# A minibinder against a DUF4362 domain-containing protein from Polyangium

Target sequence: MPSEENGASSCGRETNVHGTGYDAAARACLWDAWLNGSTAGLMITMHTVEGDPISYMMRVRPGPIVDVTEDSRDRFGSPGVTRTTCKTLEKRAGSGDRFGFVLRGCDGRASEIVIP

Starting binder sequence: MIRLYVYPSEKFSDEDSAIYEHASFILYRLGATLEIDKETGQPYFKMEKNEKNIERVKKIKERFPEIFSELIIE

A model of the two together, with the target as the first chain:
């Protein structure tokens, strides 16, 4: 259990329903850890229009490296659990002061992962 | 083929823009690509015509009518 103590969700959990629930502080926490080469984690749960959750557990760590576990219950997508390791984390400007994440250099099926 | 047209983003409030970003996330998971209509300059999401895509895209347009202007199913 030691691997779960400080890095698993140290930046918290965001429950995002069609843009509502965006957590700027939590996202900044993960981004700052990435920039500092620290270990930190953030869970973001997105939802489909049907209400199916799609959860992204992101963990940044020295390397730097970002791990992501997607747990999707999306009835129209590709449901299941996918674990990916990516080489870079980038911010992507959204509306207003919001930002999303782009994970690049990923070792999974897709070479990048976008979290709005 | 399914084409879901988007209102010009200049008309979007910050709230509408956040909704657009979320809706786009859902649409990309369906395999949609964002295209520009060469005749009108309007952006639209293009996706494969199948039963699941039709059901979801109709819900998206119904849920967010301020974002999506026209749905064409061919």
């Amino acid at each position: 259990m030691p691997s779960e103590e400080n890095g698993a969700s140290s930046c918290g959990r965001e429950t995002n329903v069609h843009g509502t629930g965006y957590d700027a502080a939590a996202r900044a926490c993960l981004w700052d850890a990435w920039l500092n080469g620290s270990t930190a984690g953030l869970m973001i749960t997105m939802h489909t229009v049907e209400g199916d959750p799609i959860s992204y557990m992101m963990r940044v760590r020295p390397g730097p490296i970002v791990d992501v576990t997607e747990d999707s219950r999306d009835r129209f997508g590709s449901p299941g659990v996918t674990r990916t390791t990516c080489k870079t984390l980038e911010k992507r400007a959204g509306s207003g002061d919001r930002f999303g994440f782009v994970l690049r250099g990923c070792d999974g099926r897709a070479s990048e992962i976008v979290i709005p | 083929m399914i084409r879901l047209y988007v209102y010009p983003s200049e008309k979007f409030s910050d709230e509408d823009s956040a909704i657009y970003e979320h809706a786009s996330f859902i649409l990309y998971r369906l395999g949609a690509t964002l295209e520009i209509d060469k005749e009108t300059g309007q952006p639209y999401f293009k996706m494969e015509k199948n039963e699941k895509n039709i059901e979801r895209v109709k819900k998206i347009k119904e849920r967010f009518p301020e974002i999506f202007s026209e749905l064409i199913i061919e």

All structures and outcomes here are computed predictions, and none has been tested experimentally.

## Around target His18 and the binder's periphery

Q: Is the H22I, R63E candidate a predicted gain, loss or neutral change for binding?

A: A predicted loss. In the starting design, binder His22 on helix 1 packs against target His18 and Met46, while Arg63 on helix 2 hydrogen-bonds to target His18. With both replaced, the complex cannot be modelled reliably. Disturbing both sides of target His18 may be the cause, but neither substitution is isolated. The starting design remains the current lead.

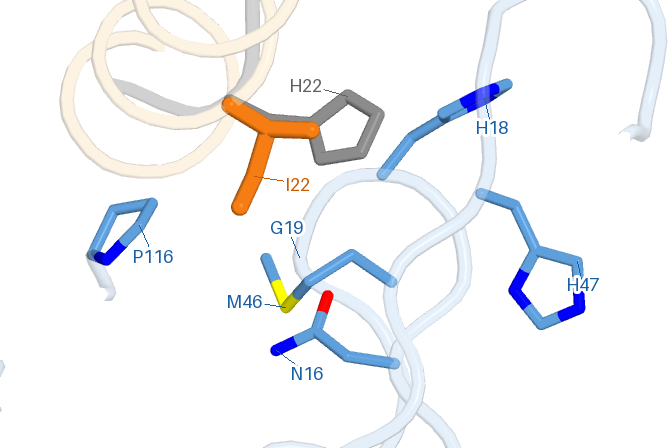
Binder H22I near target Asn16, His18 and Met46, with the old side chain gray, the new one orange and target residues blue. Dashes in these pictures mark polar contacts in a single prediction; the discussion ignores those that don't recur across predictions.

Q: Is predicted binding enhanced by K38E?

A: No, it is essentially unaltered. Binder position 38 lies in a loop and makes no lasting target contact as lysine or glutamate, which probably explains why reversing its charge matters so little. Lys38 stays.

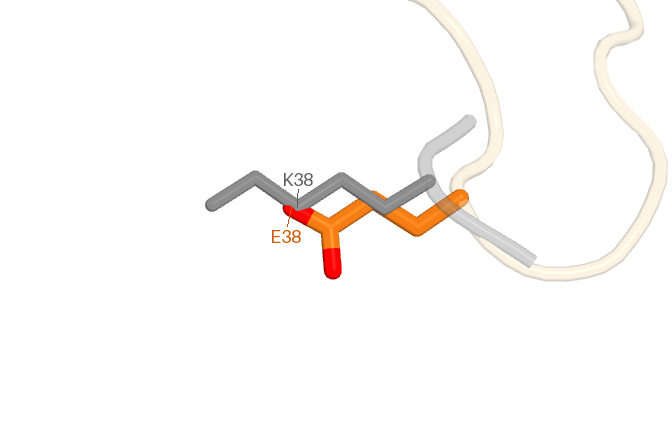
Binder K38E, with no target residue near enough to show.

Q: Is the S17Q, E55L candidate predicted to bind more tightly than the current lead?

A: No, about as tightly. On binder helix 1, Ser17 only grazes target Ser95, whereas the longer glutamine packs against it. On helix 2, leucine rests on target Phe76 as Glu55 does. Binder His22 also reaches target Pro116, but the added packing brings no clear benefit, and neither substitution is kept.

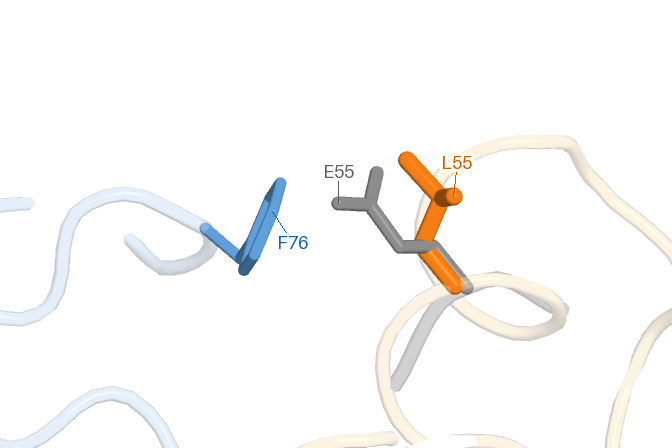
Binder E55L beside target Phe76.

Q: Does A23H count as a gain, a loss or neutral for predicted binding?

A: A predicted gain. Binder Ala23 on helix 1 has no persistent target contact. Histidine reaches further, hydrogen-bonding to target His18 and packing against both His18 and Val49. Its polar ring plausibly suits a spot that offers a hydrogen-bond partner beside a hydrophobic side chain.

Nearby, binder Ala18 now packs on target Gly19, and binder His22 hydrogen-bonds to that glycine's backbone. These additions appear to outweigh losing the packing of binder Phe25 on target Ile54 and the salt bridge from binder Arg29 to target Asp74. This candidate becomes the current lead.

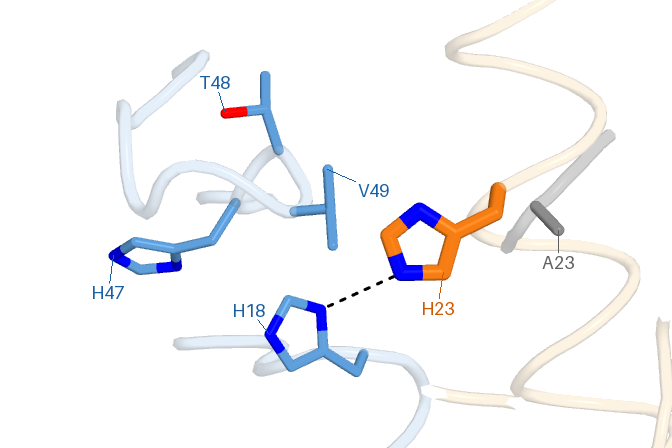
Binder A23H with target His18, His47, Thr48 and Val49.

Q: Do E21R and F64M together enhance predicted binding?

A: No, they diminish it. In the current lead, binder Glu21 on helix 1 forms a salt bridge with target Arg92. Arginine puts a like charge there and packs on target Gly94 instead. In a binder loop, Phe64 packs against target His18, a contact methionine fails to hold. Binder His23 also loses its hydrogen bond to His18. Either substitution could be responsible, and both are dropped.

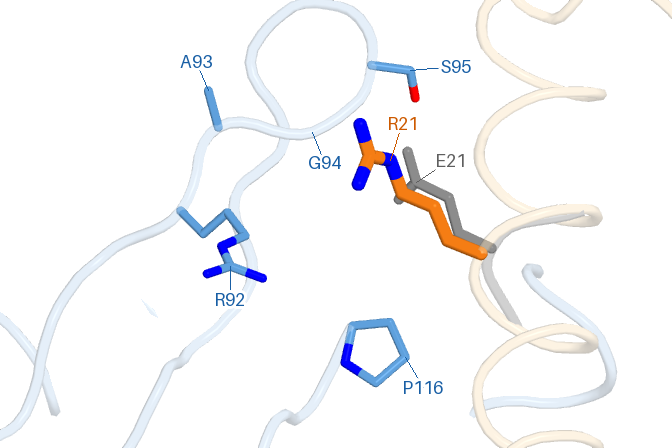
Binder E21R near target Arg92, Gly94 and Ser95.

## The target's acidic residues

Q: Is the R56I candidate expected to bind more tightly than the current lead?

A: No, it is predicted to bind far less tightly. Binder Arg56 on helix 2 forms salt bridges with target Glu50 and Asp74 and packs against Thr48 and Phe76. With isoleucine, no dependable binding arrangement emerges. A short hydrocarbon side chain cannot pair with the carboxylates, which likely accounts for the damage. Arg56 stays.

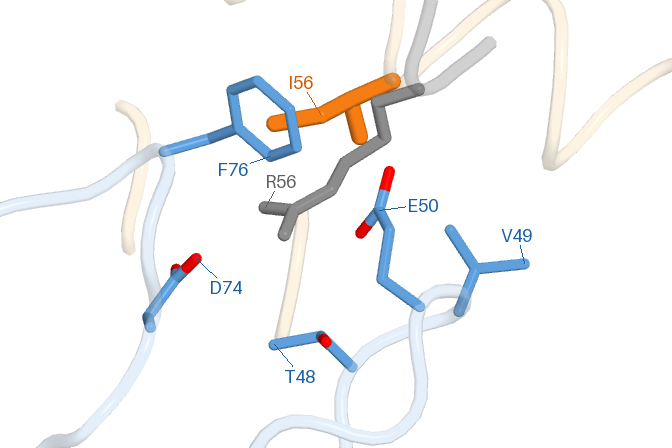
Binder R56I among target Thr48, Glu50, Asp74 and Phe76.

Q: Is R56D a predicted gain, loss or neutral change?

A: A large predicted loss, again without a reliable model of the complex. Aspartate lacks arginine's reach and would bring negative charge toward target Glu50 and Asp74. Since uncharged isoleucine also fares badly, losing the long, positive side chain seems sufficient even without repulsion. The current lead is unchanged.

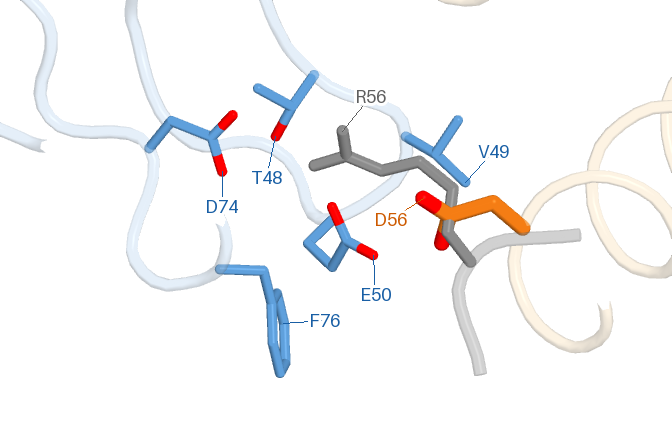
Binder R56D near target Glu50, Asp74 and Phe76.

Q: Is predicted binding enhanced by D14T with R29H?

A: No, it is greatly diminished. Both positions lie on binder helix 1. Asp14 packs on target Ser95 and shares a backbone hydrogen bond with it. Arg29 packs on target Ile54, hydrogen-bonds to Tyr56 and Ser72, and forms a salt bridge with Glu70. The candidate's placement on the target is uncertain. Histidine, shorter and mostly uncharged, probably cannot sustain that network, though D14T may contribute. Neither is kept.

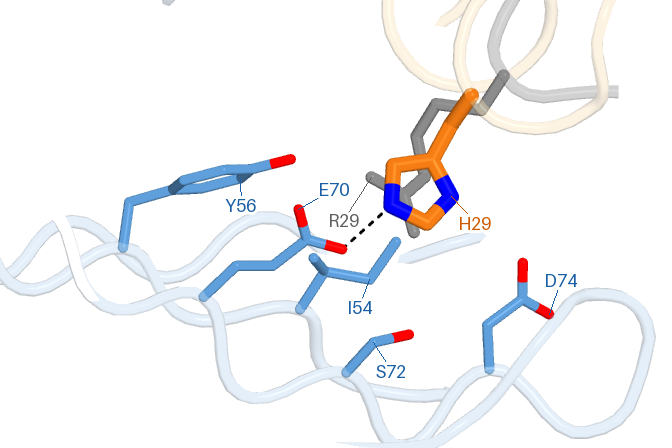
Binder R29H with target Ile54, Tyr56, Glu70, Ser72 and Asp74.

## The surface from target Asn16 to Phe76

Q: Does the model have H22L binding more tightly than the current lead?

A: No, about as tightly. Binder His22 hydrogen-bonds to target Asn16 and the backbones of Gly19 and His47, and packs on Asn16, His18 and Met46. Leucine only brushes these residues, and binder Ala18 loses its packing on target Gly19. The contacts do not explain why this costs so little, and they show that a well-connected residue need not be indispensable. His22 stays.

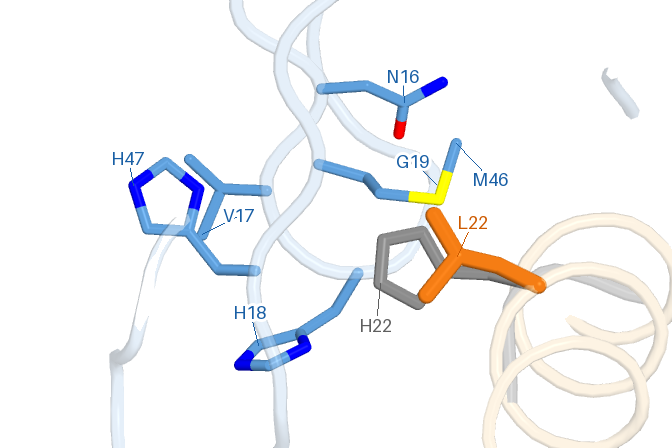
Binder H22L near target Asn16, His18, Gly19, Met46 and His47.

Q: Is Q42L with R63V a gain, a loss or neutral for predicted binding?

A: A predicted gain. Binder position 42, on strand 3, has no regular target contact before or after. At position 63, the current lead's arginine packs on target Val49, and so does valine. A compact hydrophobic side chain may suit that nonpolar neighbor, or Leu42 may act through the binder's fold, but the contacts do not settle it. Both substitutions enter the current lead.

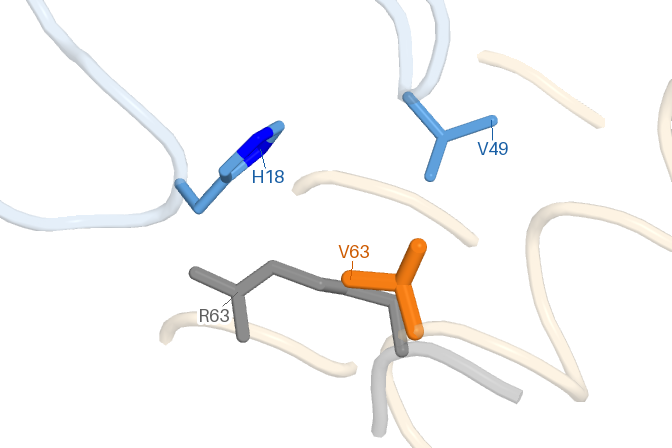
Binder R63V beside target His18 and Val49.

Q: Do E55K and I60L enhance predicted binding?

A: Yes, the pair enhances it. Both sit on binder helix 2 and keep their partners: Lys55 packs on target Phe76, and Leu60 on target Val49. Binder Ile26 gains packing on target Met46. Lysine may suit a region near target Glu50 and Asp74, although it forms no salt bridge with them, and leucine generally favors helices more than isoleucine does. Neither can be credited alone, and both are carried forward.

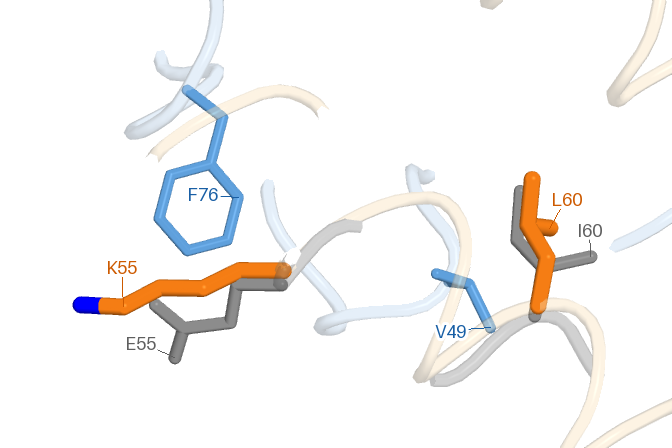
Binder E55K and I60L with target Val49 and Phe76.

Q: Is the R56K, L60F candidate predicted to bind more tightly than the current lead?

A: No, far less tightly. Binder Lys56 retains the salt bridges to target Glu50 and Asp74 and the packing on Phe76, but loses arginine's contact with Thr48. Phe60 packs on target Val49 as leucine does. So small a contact change hardly explains the drop. Arginine's broad, flat tip may matter beyond its charge, or phenylalanine may be too bulky. Both substitutions are discarded.

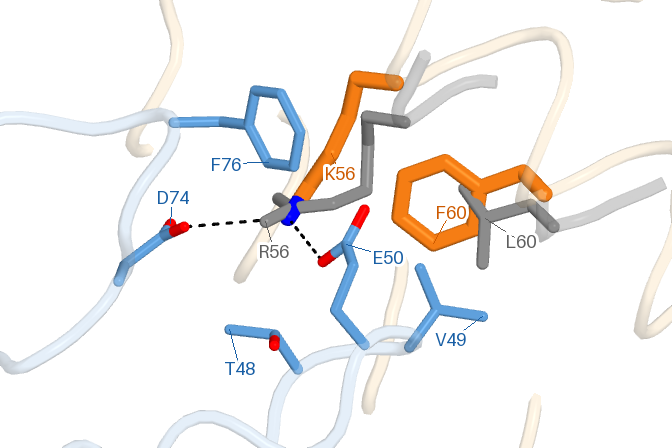
Binder R56K and L60F near target Thr48, Val49, Glu50, Asp74 and Phe76.

## The lysines of binder helix 2

Q: Is K58E a predicted gain, loss or neutral change?

A: Neutral, by prediction. Although binder position 58 is on a helix that meets the target, neither lysine nor glutamate holds a contact there, so its charge appears unimportant. Lys58 stays.

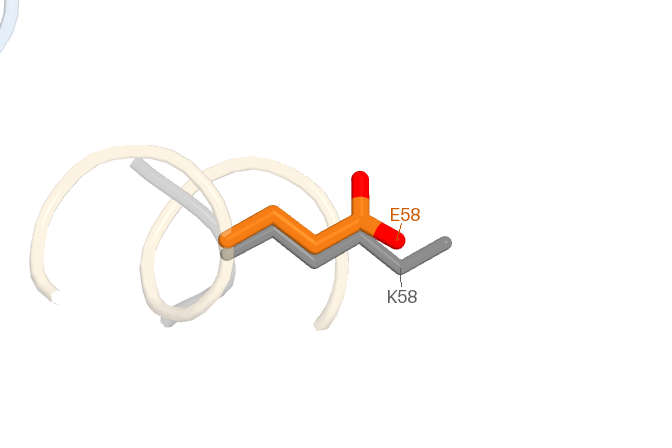
Binder K58E, with no target residue within drawing distance.

Q: Is predicted binding enhanced by K59A?

A: No, it is essentially unaltered. Binder Lys59 packs on target Val49, and alanine preserves that contact. This suggests that the part nearest the backbone does the packing and the charged tip adds little. The current lead keeps Lys59.

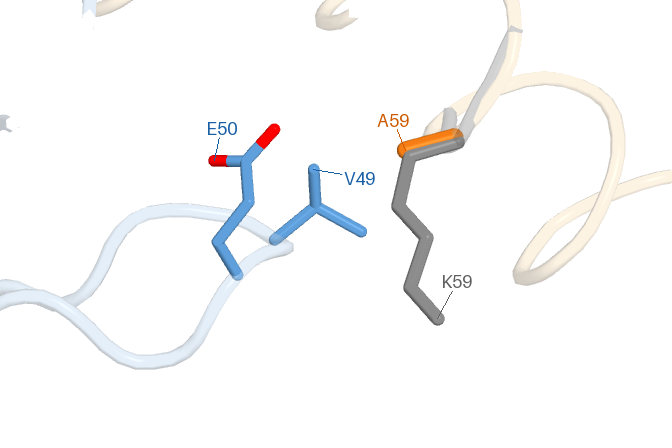
Binder K59A beside target Val49 and Glu50.

## Along binder helix 1

Q: Is A18V with L60A expected to bind more tightly than the current lead?

A: No, it is predicted to bind less tightly. Binder Ala18 skims the target, while valine packs on target Gly19 and Arg98. On helix 2, shrinking Leu60 to alanine leaves only a faint contact with target Val49. Binder Ile19 also loses target His18, and binder His22 loses target Asn16, despite new contacts from binder Glu21 and Phe25. Thinner hydrophobic packing or a nudge to helix 1 could explain the result. Neither substitution is kept.

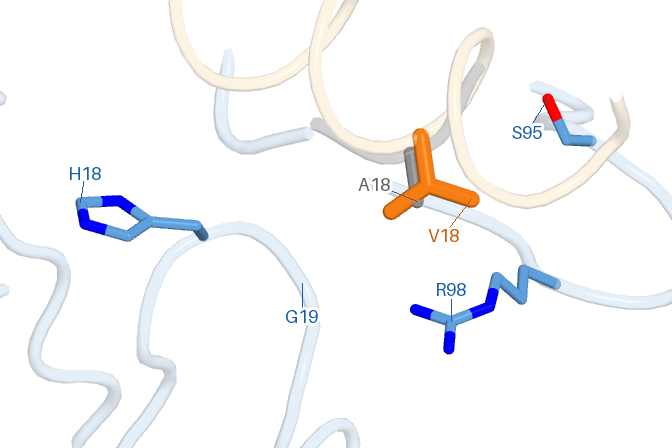
Binder A18V near target His18, Gly19, Ser95 and Arg98.

Q: Is D14K with L30I a gain, a loss or neutral for predicted binding?

A: It is predicted to be neutral. Binder Asp14 now only grazes target Ser95 and Gly96, and lysine holds no contact. Binder Leu30 and its isoleucine replacement both lightly touch target Phe76 and Gly77. Other contacts shift in both directions, with binder Phe25 gaining target Tyr56 and binder Ile26 losing target Met46. Both substituted positions appear peripheral, which supports Arg29 as the likelier source of the D14T, R29H loss. The current lead stands.

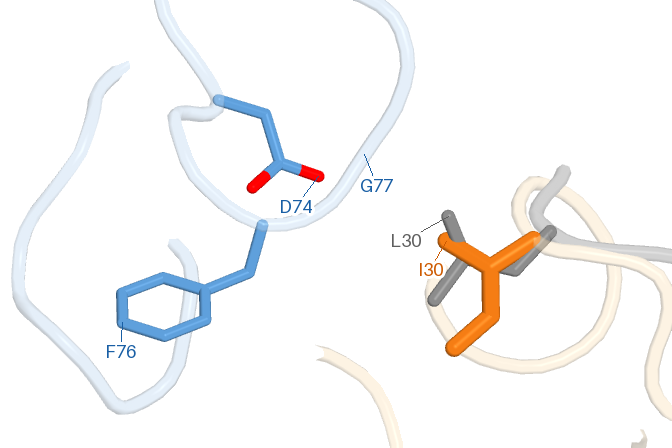
Binder L30I near target Asp74, Phe76 and Gly77.

Q: Do F25G and K46L enhance predicted binding?

A: No, they diminish it. Binder Phe25 packs against target Arg92, Val114 and Pro116, whereas glycine leaves just a trace of contact with Pro116. Binder Arg56 also loses its packing on target Phe76. Position 46, on binder strand 3, has no stable target contact either way. Losing the ring, and putting flexible glycine in a helix, is the likelier cause, though it is not isolated. Both are dropped.

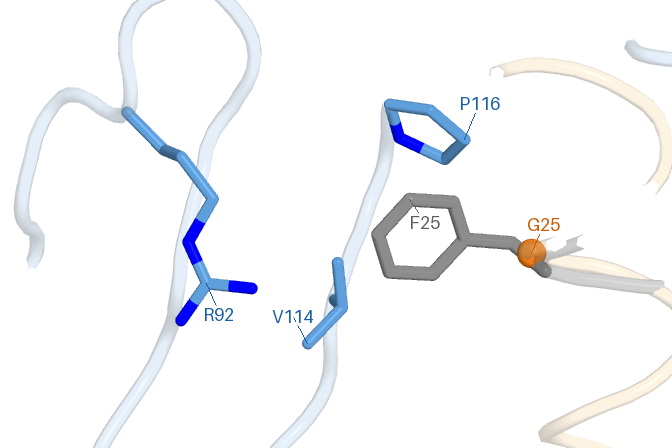
Binder F25G with target Arg92, Val114 and Pro116.

## What this target wants from a binder

The best design carries A23H, Q42L, E55K, I60L and R63V. It is predicted to bind far better than the starting design, with a confidently modelled interface.

Final binder sequence: MIRLYVYPSEKFSDEDSAIYEHHSFILYRLGATLEIDKETGLPYFKMEKNEKNIKRVKKLKEVFPEIFSELIIE

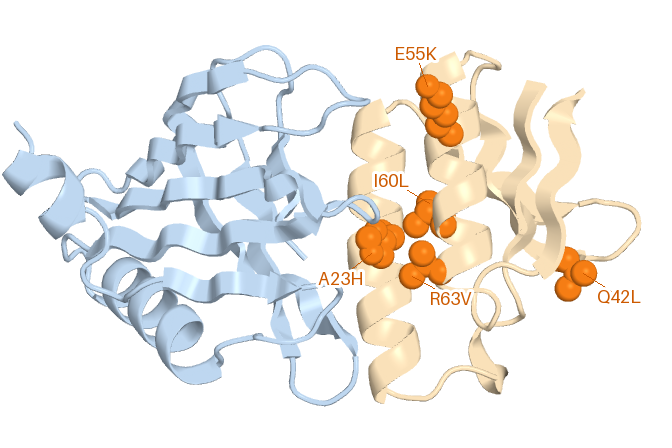
The final complex, with the target pale blue, the binder pale orange and side chains that differ from the start as orange spheres.

The predictions favor long, positive side chains facing the target's acidic residues. The clearest case is binder Arg56, between target Glu50 and Asp74. Binder Arg29, reaching target Glu70, Tyr56 and Ser72, also looks important. Around target His18 and Val49, they favor a hydrogen-bonding ring at binder position 23, the only gain traced to a single substitution.

Evidence from paired substitutions supports medium or small hydrophobic side chains, binder Leu60 and Val63, against target Val49, with Lys55 on target Phe76. It also supports keeping binder Phe25 over target Val114 and Pro116, Phe64 against target His18, and acidic Glu21 near target Arg92.

The predictions argue most strongly against hydrophobic or acidic replacements for binder Arg56, and even lysine is doubtful there. Shortening Arg29, removing the Phe25 ring, and making position 60 much larger or smaller all look risky. Binder positions 38, 58 and 59 tolerate the changes tried, as position 22 does leucine, but none of these brings a predicted gain.